# A minibinder against a Desulfovibrionaceae shikimate kinase

The binder covered a surface of shikimate kinase made of helices, loops and a short stretch of strand, where nonpolar side chains lie among charged and polar ones. All structures and outcomes below are predictions, and none was checked by experiment.

Target: MTTPNEMIDIEYQIGEPKREKVLFSGKDKDIVIGGRESGNVFIFSLNDDLRKSIAADIAKKLGREVVIIKRNDGNPAIIEAAAKDNQIVSLPRGAALSEKNRNLLKDNGKVLYIMSDFMTLLNASDRSEDAREQISLMLNRFEPSFMNAAHHIVRSDQSYEEILQDALEKIVL

Starting binder, 81 residues: DALFDPSLSDAERNRATAAFLDRAEEVAREAERRGGRYSRDERRQLRGYFGTLQPLLVSAPDEELFERADRLRMRFLWALR

This is the structural model for those sequences.
Amino acid sequence: MTTPNEMIDIEYQIGEPKREKVLFSGKDKDIVIGGRESGNVFIFSLNDDLRKSIAADIAKKLGREVVIIKRNDGNPAIIEAAAKDNQIVSLPRGAALSEKNRNLLKDNGKVLYIMSDFMTLLNASDRSEDAREQISLMLNRFEPSFMNAAHHIVRSDQSYEEILQDALEKIVL
Amino acid sequence: DALFDPSLSDAERNRATAAFLDRAEEVAREAERRGGRYSRDERRQLRGYFGTLQPLLVSAPDEELFERADRLRMRFLWALR
């Protein structure tokens, strides 16, 4: 297989990727979530602590309520959250495995995936000889569903403040 | 594929890995410049690089190569969204 060189041989005539920084001020409480009348933000990540912290800080910045849905709350909690307005919702990873749930969330708010880098997951693990393989299996199981659900991805290979700012900028698109 | 050949020395595997990561970095920069405007064949090739990067993280290249592979994996995932 000649995989490594095939992409380089493809014509690269389109413009550069661009990212504009959005400044948030004391008026952030009135900000409209981009294109979504509900004003809901739904957040997935394999990093549980980061997901919850970012959700809480977005909610604080926007003057909105944060909802932390737990694994055992089941589909009724997801349906209830999707039916409300102006909620910042932290979702358990398993919620993404259902196509029905993914569609419900996408129809009723802005979905963010806070993408976990491998080192961060490894550092949070027991760092056993099996840890890297277990992380790989976890990513294989959940990450395709997160990618399918998400309107935007927020990379976690930056500082916490940069992650939060990146998330705030993307929810207004 | 030299990246996963058990008959190669660690030094040989590290050299092959570094060469692969050099190529992957070139591809990631071009994909980022394209801003998501790829053909189906181009997108398949991006998936191929992404699919190679994850086993490299499992196979435990030296620490510098691991860190490069981790950052590239995220860049390719971003490019594939």
């Amino acid at each position: 297989m000649t995989t490594p060189n095939e992409m380089i041989d493809i014509e690269y005539q389109i413009g550069e990727p661009k990212r504009e920084k959005v400044l948030f001020s004391g008026k952030d409480k009135d900000i409209v979530i981009g294109g979504r009348e509900s004003g809901n933000v739904f957040i997935f990540s394999l990093n549980d602590d980061l997901r919850k912290s970012i959700a809480a800080d977005i909610a604080k910045k926007l003057g909105r309520e944060v909802v932390i849905i737990k694994r055992n709350d089941g589909n009724p909690a997801i349906i209830e959250a999707a039916a409300k307005d102006n909620q910042i919702v932290s979702l358990p990873r398993g919620a993404a495995l259902s196509e029905k749930n993914r569609n419900l969330l996408k129809d009723n708010g802005k979905v963010l995936y806070i993408m976990s880098d491998f080192m961060t997951l490894l550092n949070a693990s027991d760092r056993s000889e099996d840890a890297r393989e277990q992380i790989s299996l976890m990513l294989n199981r959940f990450e395709p569903s997160f990618m399918n659900a998400a309107h935007h991805i927020v990379r976690s290979d930056q500082s916490y403040e940069e992650i939060l700012q990146d998330a705030l900028e993307k929810i207004v698109l | 594929d030299a990246l996963f050949d058990p008959s190669l020395s660690d030094a040989e595997r590290n050299r092959a890995t570094a060469a692969f990561l050099d190529r992957a970095e070139e591809v990631a920069r071009e994909a980022e410049r394209r801003g998501g405007r790829y053909s189906r064949d181009e997108r398949r090739q991006l998936r191929g690089y992404f699919g190679t990067l994850q086993p490299l993280l499992v196979s435990a290249p030296d620490e510098e190569l691991f860190e490069r592979a981790d950052r590239l994996r995220m860049r390719f995932l971003w490019a594939l969204r």

The binder engaged mainly through helices 2 and 3. Each round made two edits to the parent, the best design up to that point.

## The periphery of helices 1 and 2

Round 1 combined E32Q in helix 1 with G35L in the following loop, where neither residue had a lasting target contact. Predicted affinity was essentially unchanged, and the parent was retained. Both new residues stayed free of the target, although the binder shifted and its Arg81 gained a hydrogen bond to the backbone of target Ala150.

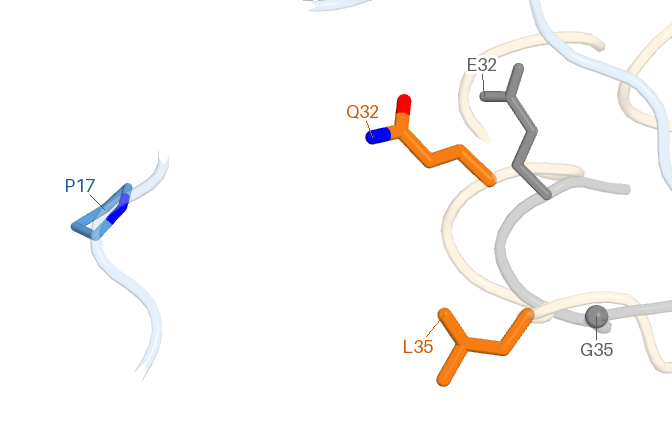
E32Q and G35L near target Pro17, with old side chains in gray, new ones in orange and target residues in blue. Throughout, dashed lines are the polar contacts of just the one model drawn; a bond that most other predictions lack is treated as absent in the text.

Round 2 paired E32Q with Y49R in helix 2, also outside the interface. The calculation showed no real preference, so the parent stood. Neither replacement engaged the target, which probably explains the indifference.

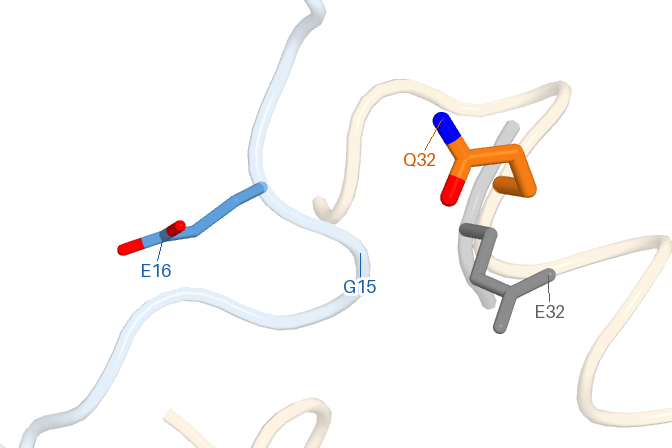
E32Q near target Gly15 and Glu16, with the old binder laid onto the new pose.

## Helix 3 and the preceding loop

Round 3 introduced R73K and M74Y. Binder Arg73 had packed against target Leu139 and formed a salt bridge with Glu143, while binder Met74 lay across target Met115, Ser116, Asp117, Arg155 and Asp157. The pair was strongly disfavored by the calculation. No reliable binding arrangement emerged. Lysine keeps the charge but has less reach, and a rigid tyrosine ring may not fit where flexible methionine did.

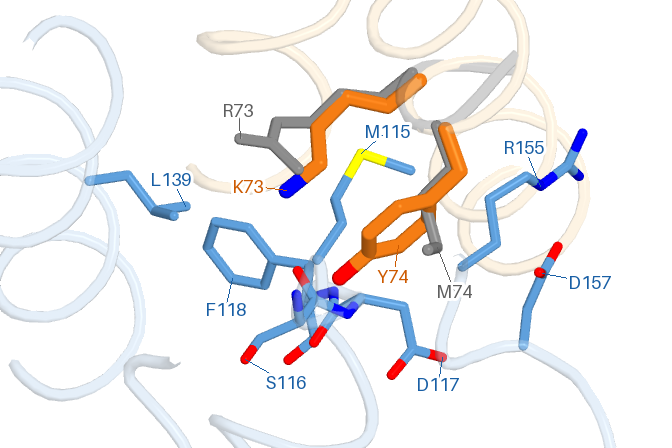
R73K and M74Y laid onto the parent's pose, near target Met115, Asp117, Leu139 and Arg155.

Round 4 tested A60I, at a loop residue that grazed target Arg132, with M74R at the broadly packed methionine. The variant was predicted to bind much worse. The backbone of Ile60 hydrogen-bonded to Arg132, but Arg74 kept only target Met115 and Asp117, and binder Gln54 lost its hydrogen bonds to target Ser136 as the pose moved. A positive charge may be poorly accommodated so near target Arg155.

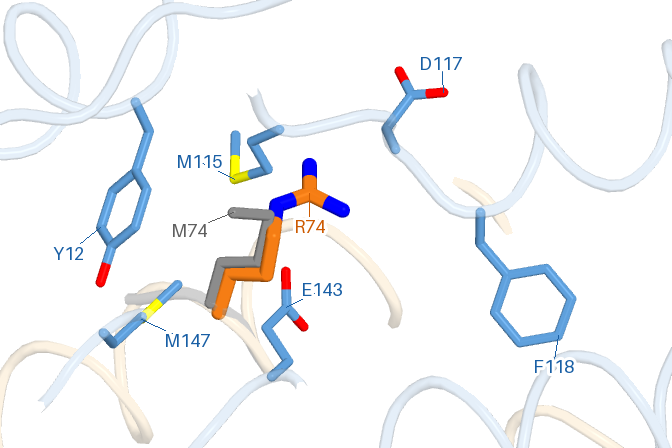
M74R near target Met115 and Asp117, with the old binder laid onto the new pose.

Round 5 made P61D and F66E. Binder Pro61 had only brushed target Arg132, whereas Phe66 rested on target Phe118, Met119 and Arg132. Predicted affinity fell steeply. Asp61 made no stable contact, and Glu66 formed a salt bridge with Arg132 but no longer touched Phe118. An exposed ion pair probably could not repay the lost aromatic packing.

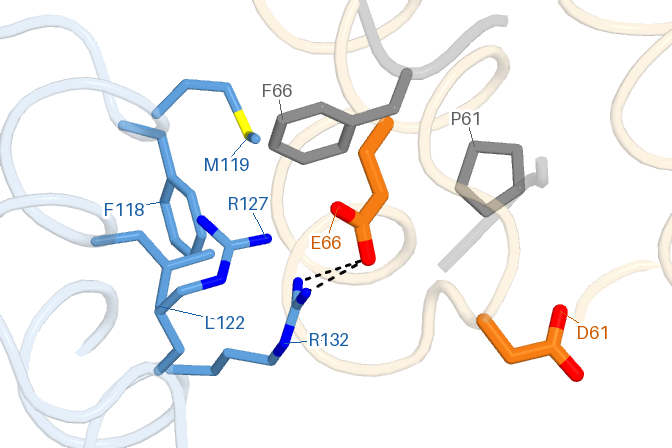
P61D and F66E near target Phe118, Met119 and Arg132.

## The contact face of helix 2

Round 6 combined Q45H, away from the target, with V58K, whose valine had packed against target Glu133. These edits were predicted to destabilize the complex. His45 remained free, while Lys58 formed a salt bridge with Glu133 and pressed against target Ser136. Binder Gln54 lost its hydrogen bonds to that serine, suggesting that the long lysine disturbed a more valuable interaction.

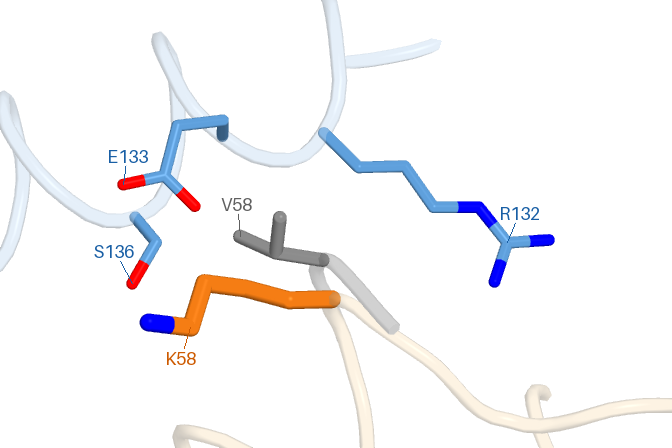
V58K beside target Arg132, Glu133 and Ser136.

Round 7 introduced G51D and Q54E. Binder Gly51 had no steady partner, but Gln54 hydrogen-bonded to target Asn140 and to both the side chain and backbone of Ser136. The calculation disfavored the variant heavily. It could not be placed on the target with confidence. Glutamate lacks the amide's hydrogen-bond donor, a plausible cause, though Asp51 added another negative charge nearby.

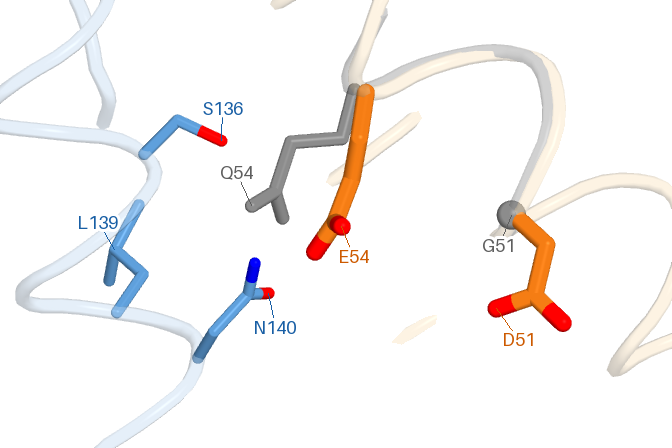
G51D and Q54E laid onto the parent's pose, near target Ser136, Leu139 and Asn140.

## Central helix 3 and the N terminus

Round 8 applied R73Y and M74T to the binder residues that engaged target Leu139 and Glu143 and the Met115 region. Much weaker binding was predicted. Again no dependable pose was found. Tyrosine cannot form the salt bridge, and short, branched threonine probably cannot span the methionine's site, but their separate effects were unresolved.

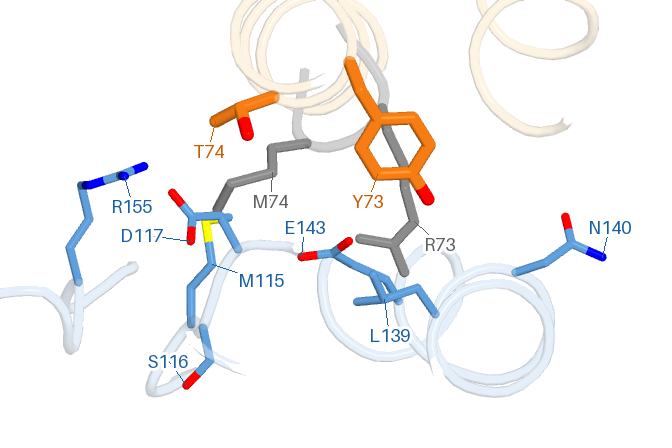
R73Y and M74T near target Met115, Asp117, Leu139 and Glu143.

Round 9 made L3I in the N-terminal loop and D10E in helix 1, both out of contact with the target. Predicted affinity rose, and this variant became the parent. The pose shifted, but neither new residue touched the target, so the contacts did not explain the gain.

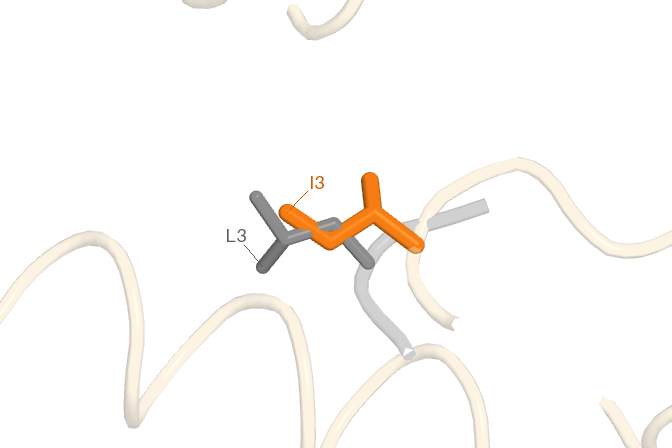
L3I, with no target residue close enough to be drawn.

## Helix 2 and the C-terminal end

Round 10 combined Q54A and L80I. In this parent, binder Gln54 packed against target Leu139 besides bonding to Ser136 and Asn140, and Leu80 just reached target Tyr12. The edits were predicted to destabilize the complex severely. Neither replacement held a contact, and binder Arg73 came away from Leu139. Together with round 7, this suggested that the glutamine amide anchors helix 2.

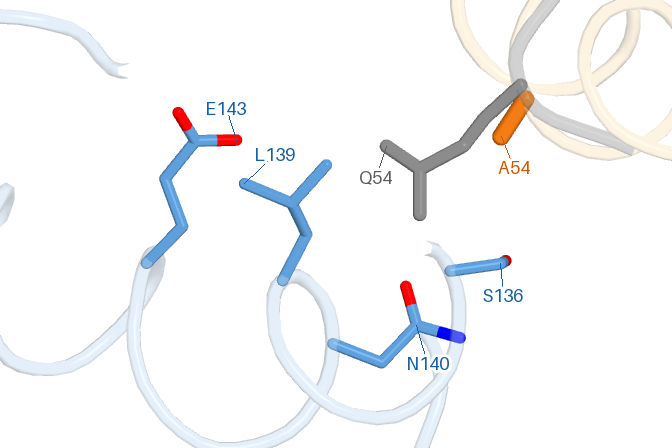
Q54A near target Ser136, Leu139 and Asn140.

Round 11 paired R43E, at a noncontacting helix 2 position, with L77F, whose leucine sat against target Met115, Glu143 and Met147. The variant was predicted to bind worse. Glu43 made no contact, while Phe77 kept the leucine's partners and added target Tyr113 and Ile153. The pose shifted, so the ring may have been too bulky, although the charge reversal at 43 could also have contributed.

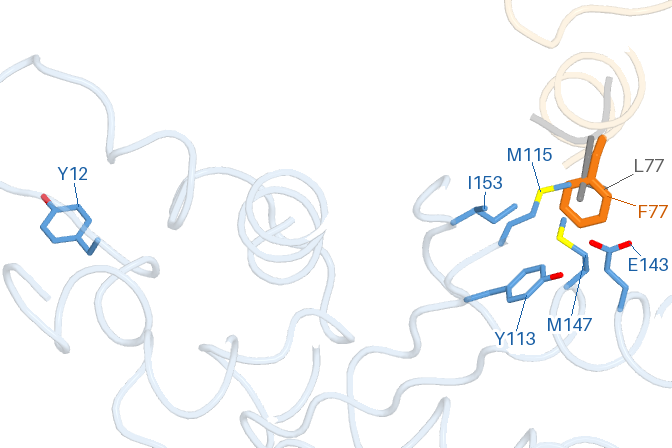
L77F among target Tyr113, Met115, Glu143, Met147 and Ile153.

Round 12 tested R43Q at the same free position with R81F, at a terminal arginine that lightly touched target Tyr12, Ile14, Met147 and Ile153. Predicted affinity stayed about level, and the parent was kept. Gln43 skimmed Ile14, and Phe81 packed against target Met147, Ala150, His151 and Ile153. Extra packing at a possibly mobile chain end appeared to be worth little.

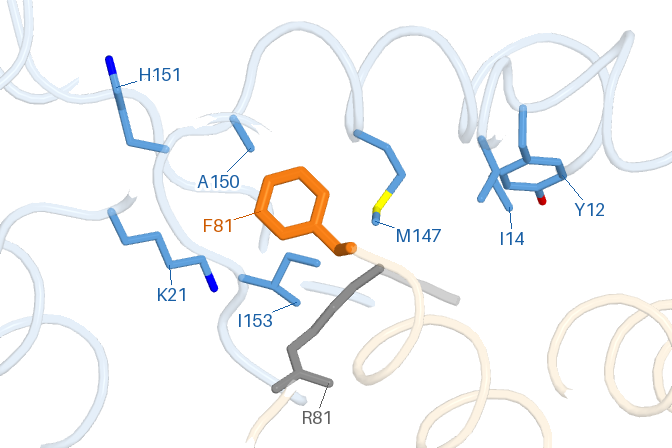
R81F near target Met147, Ala150, His151 and Ile153.

## The loops and the edges of the interface

Round 13 introduced D1M and P61K at loop positions with no persistent contact in the parent. The calculation favored the pair, and both were carried forward. Neither new residue engaged the target. Binder Met74 regained packing against target Ser116, but the contacts offered no clear explanation.

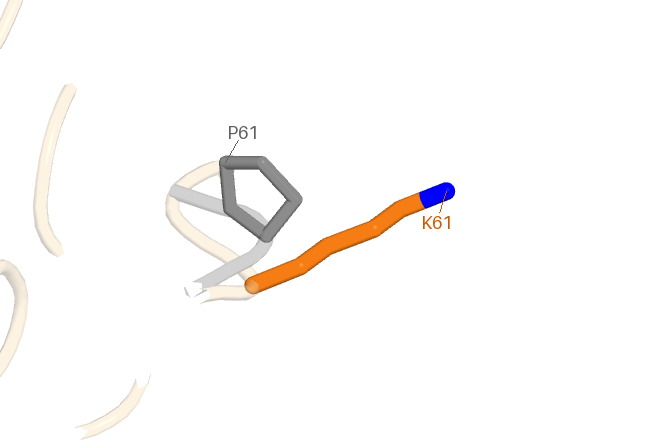
P61K, with no target residue near enough to be shown.

Round 14 made A60V and W78Y. The backbone of binder Ala60 now hydrogen-bonded to target Arg132, and Trp78 lay against target Ile153 and Arg155. The edits were predicted to stabilize the complex, giving a new parent. Val60 preserved the backbone bond. Tyr78 kept the tryptophan's partners, added target Met115 and hydrogen-bonded to target Lys170, while binder Glu32 gained a salt bridge with Arg155. The smaller, hydroxyl-bearing ring may suit this partly polar site, although its effect was not isolated.

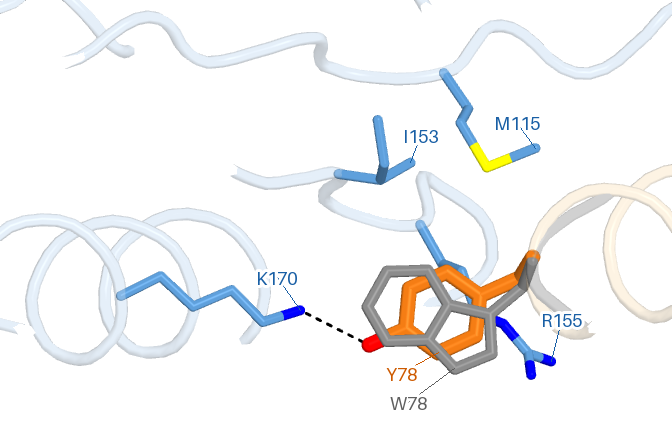
W78Y among target Met115, Ile153, Arg155 and Lys170, with the old binder laid onto the new pose.

Round 15 combined E32K, at the glutamate now paired with target Arg155, and V58A, at the valine touching target Arg132 and Glu133. Predicted affinity fell, and the parent stood. Lys32 lost the salt bridge and Ala58 kept only Arg132, so either edit could have been responsible. Removing the charge at 32 had seemed harmless in rounds 1 and 2, but it had no partner then.

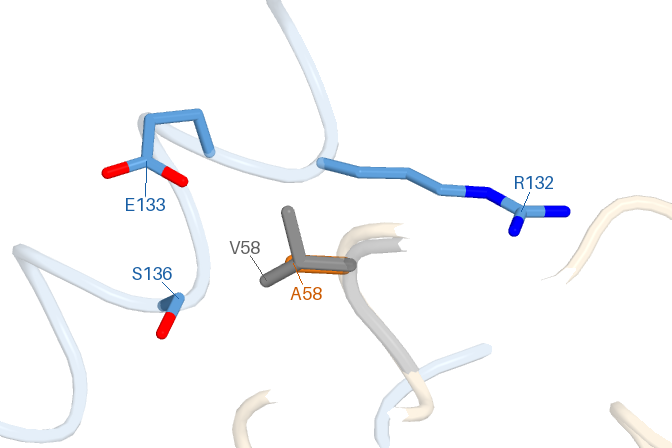
V58A beside target Arg132, Glu133 and Ser136.

## The interface as a whole

The best design came from round 14 and carried D1M, L3I, D10E, A60V, P61K and W78Y. It was predicted to bind far better than the starting binder, with a confidently modelled interface.

Final binder: MAIFDPSLSEAERNRATAAFLDRAEEVAREAERRGGRYSRDERRQLRGYFGTLQPLLVSVKDEELFERADRLRMRFLYALR

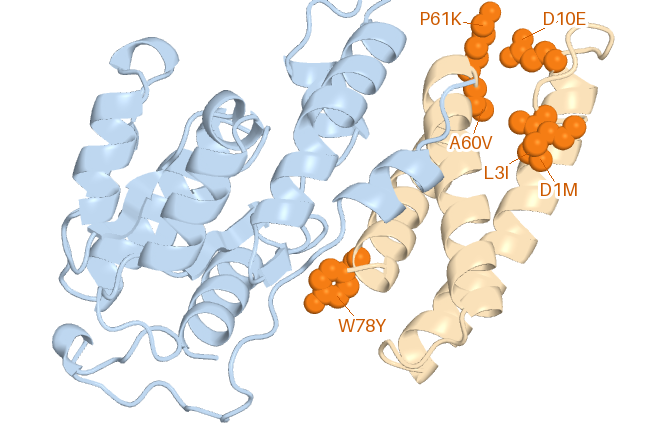
The final complex, with the target in pale blue, the binder in pale orange and side chains that differ from the start as orange spheres.

Because edits came in pairs, the preferences at single positions are inferences. On binder helix 2, the predictions favor a glutamine amide at 54 for target Ser136 and Asn140, and a compact valine at 58 against Arg132 and Glu133. On helix 3, they favor phenylalanine at 66 on target Phe118 and Met119, arginine at 73 for Glu143, and flexible, uncharged methionine at 74 between Met115 and Arg155. Leucine at 77 suits target Met147, and tyrosine at 78 reaches both Ile153 and Lys170. Binder Glu32 can then pair with target Arg155. Binder Leu57 and Asp70 also contacted target Phe118 but were never varied.

The predictions argue against removing the amide at 54, placing charge at 58, 66 or 74, or enlarging 77. New salt bridges and extra packing brought no predicted benefit when established contacts were lost along the way.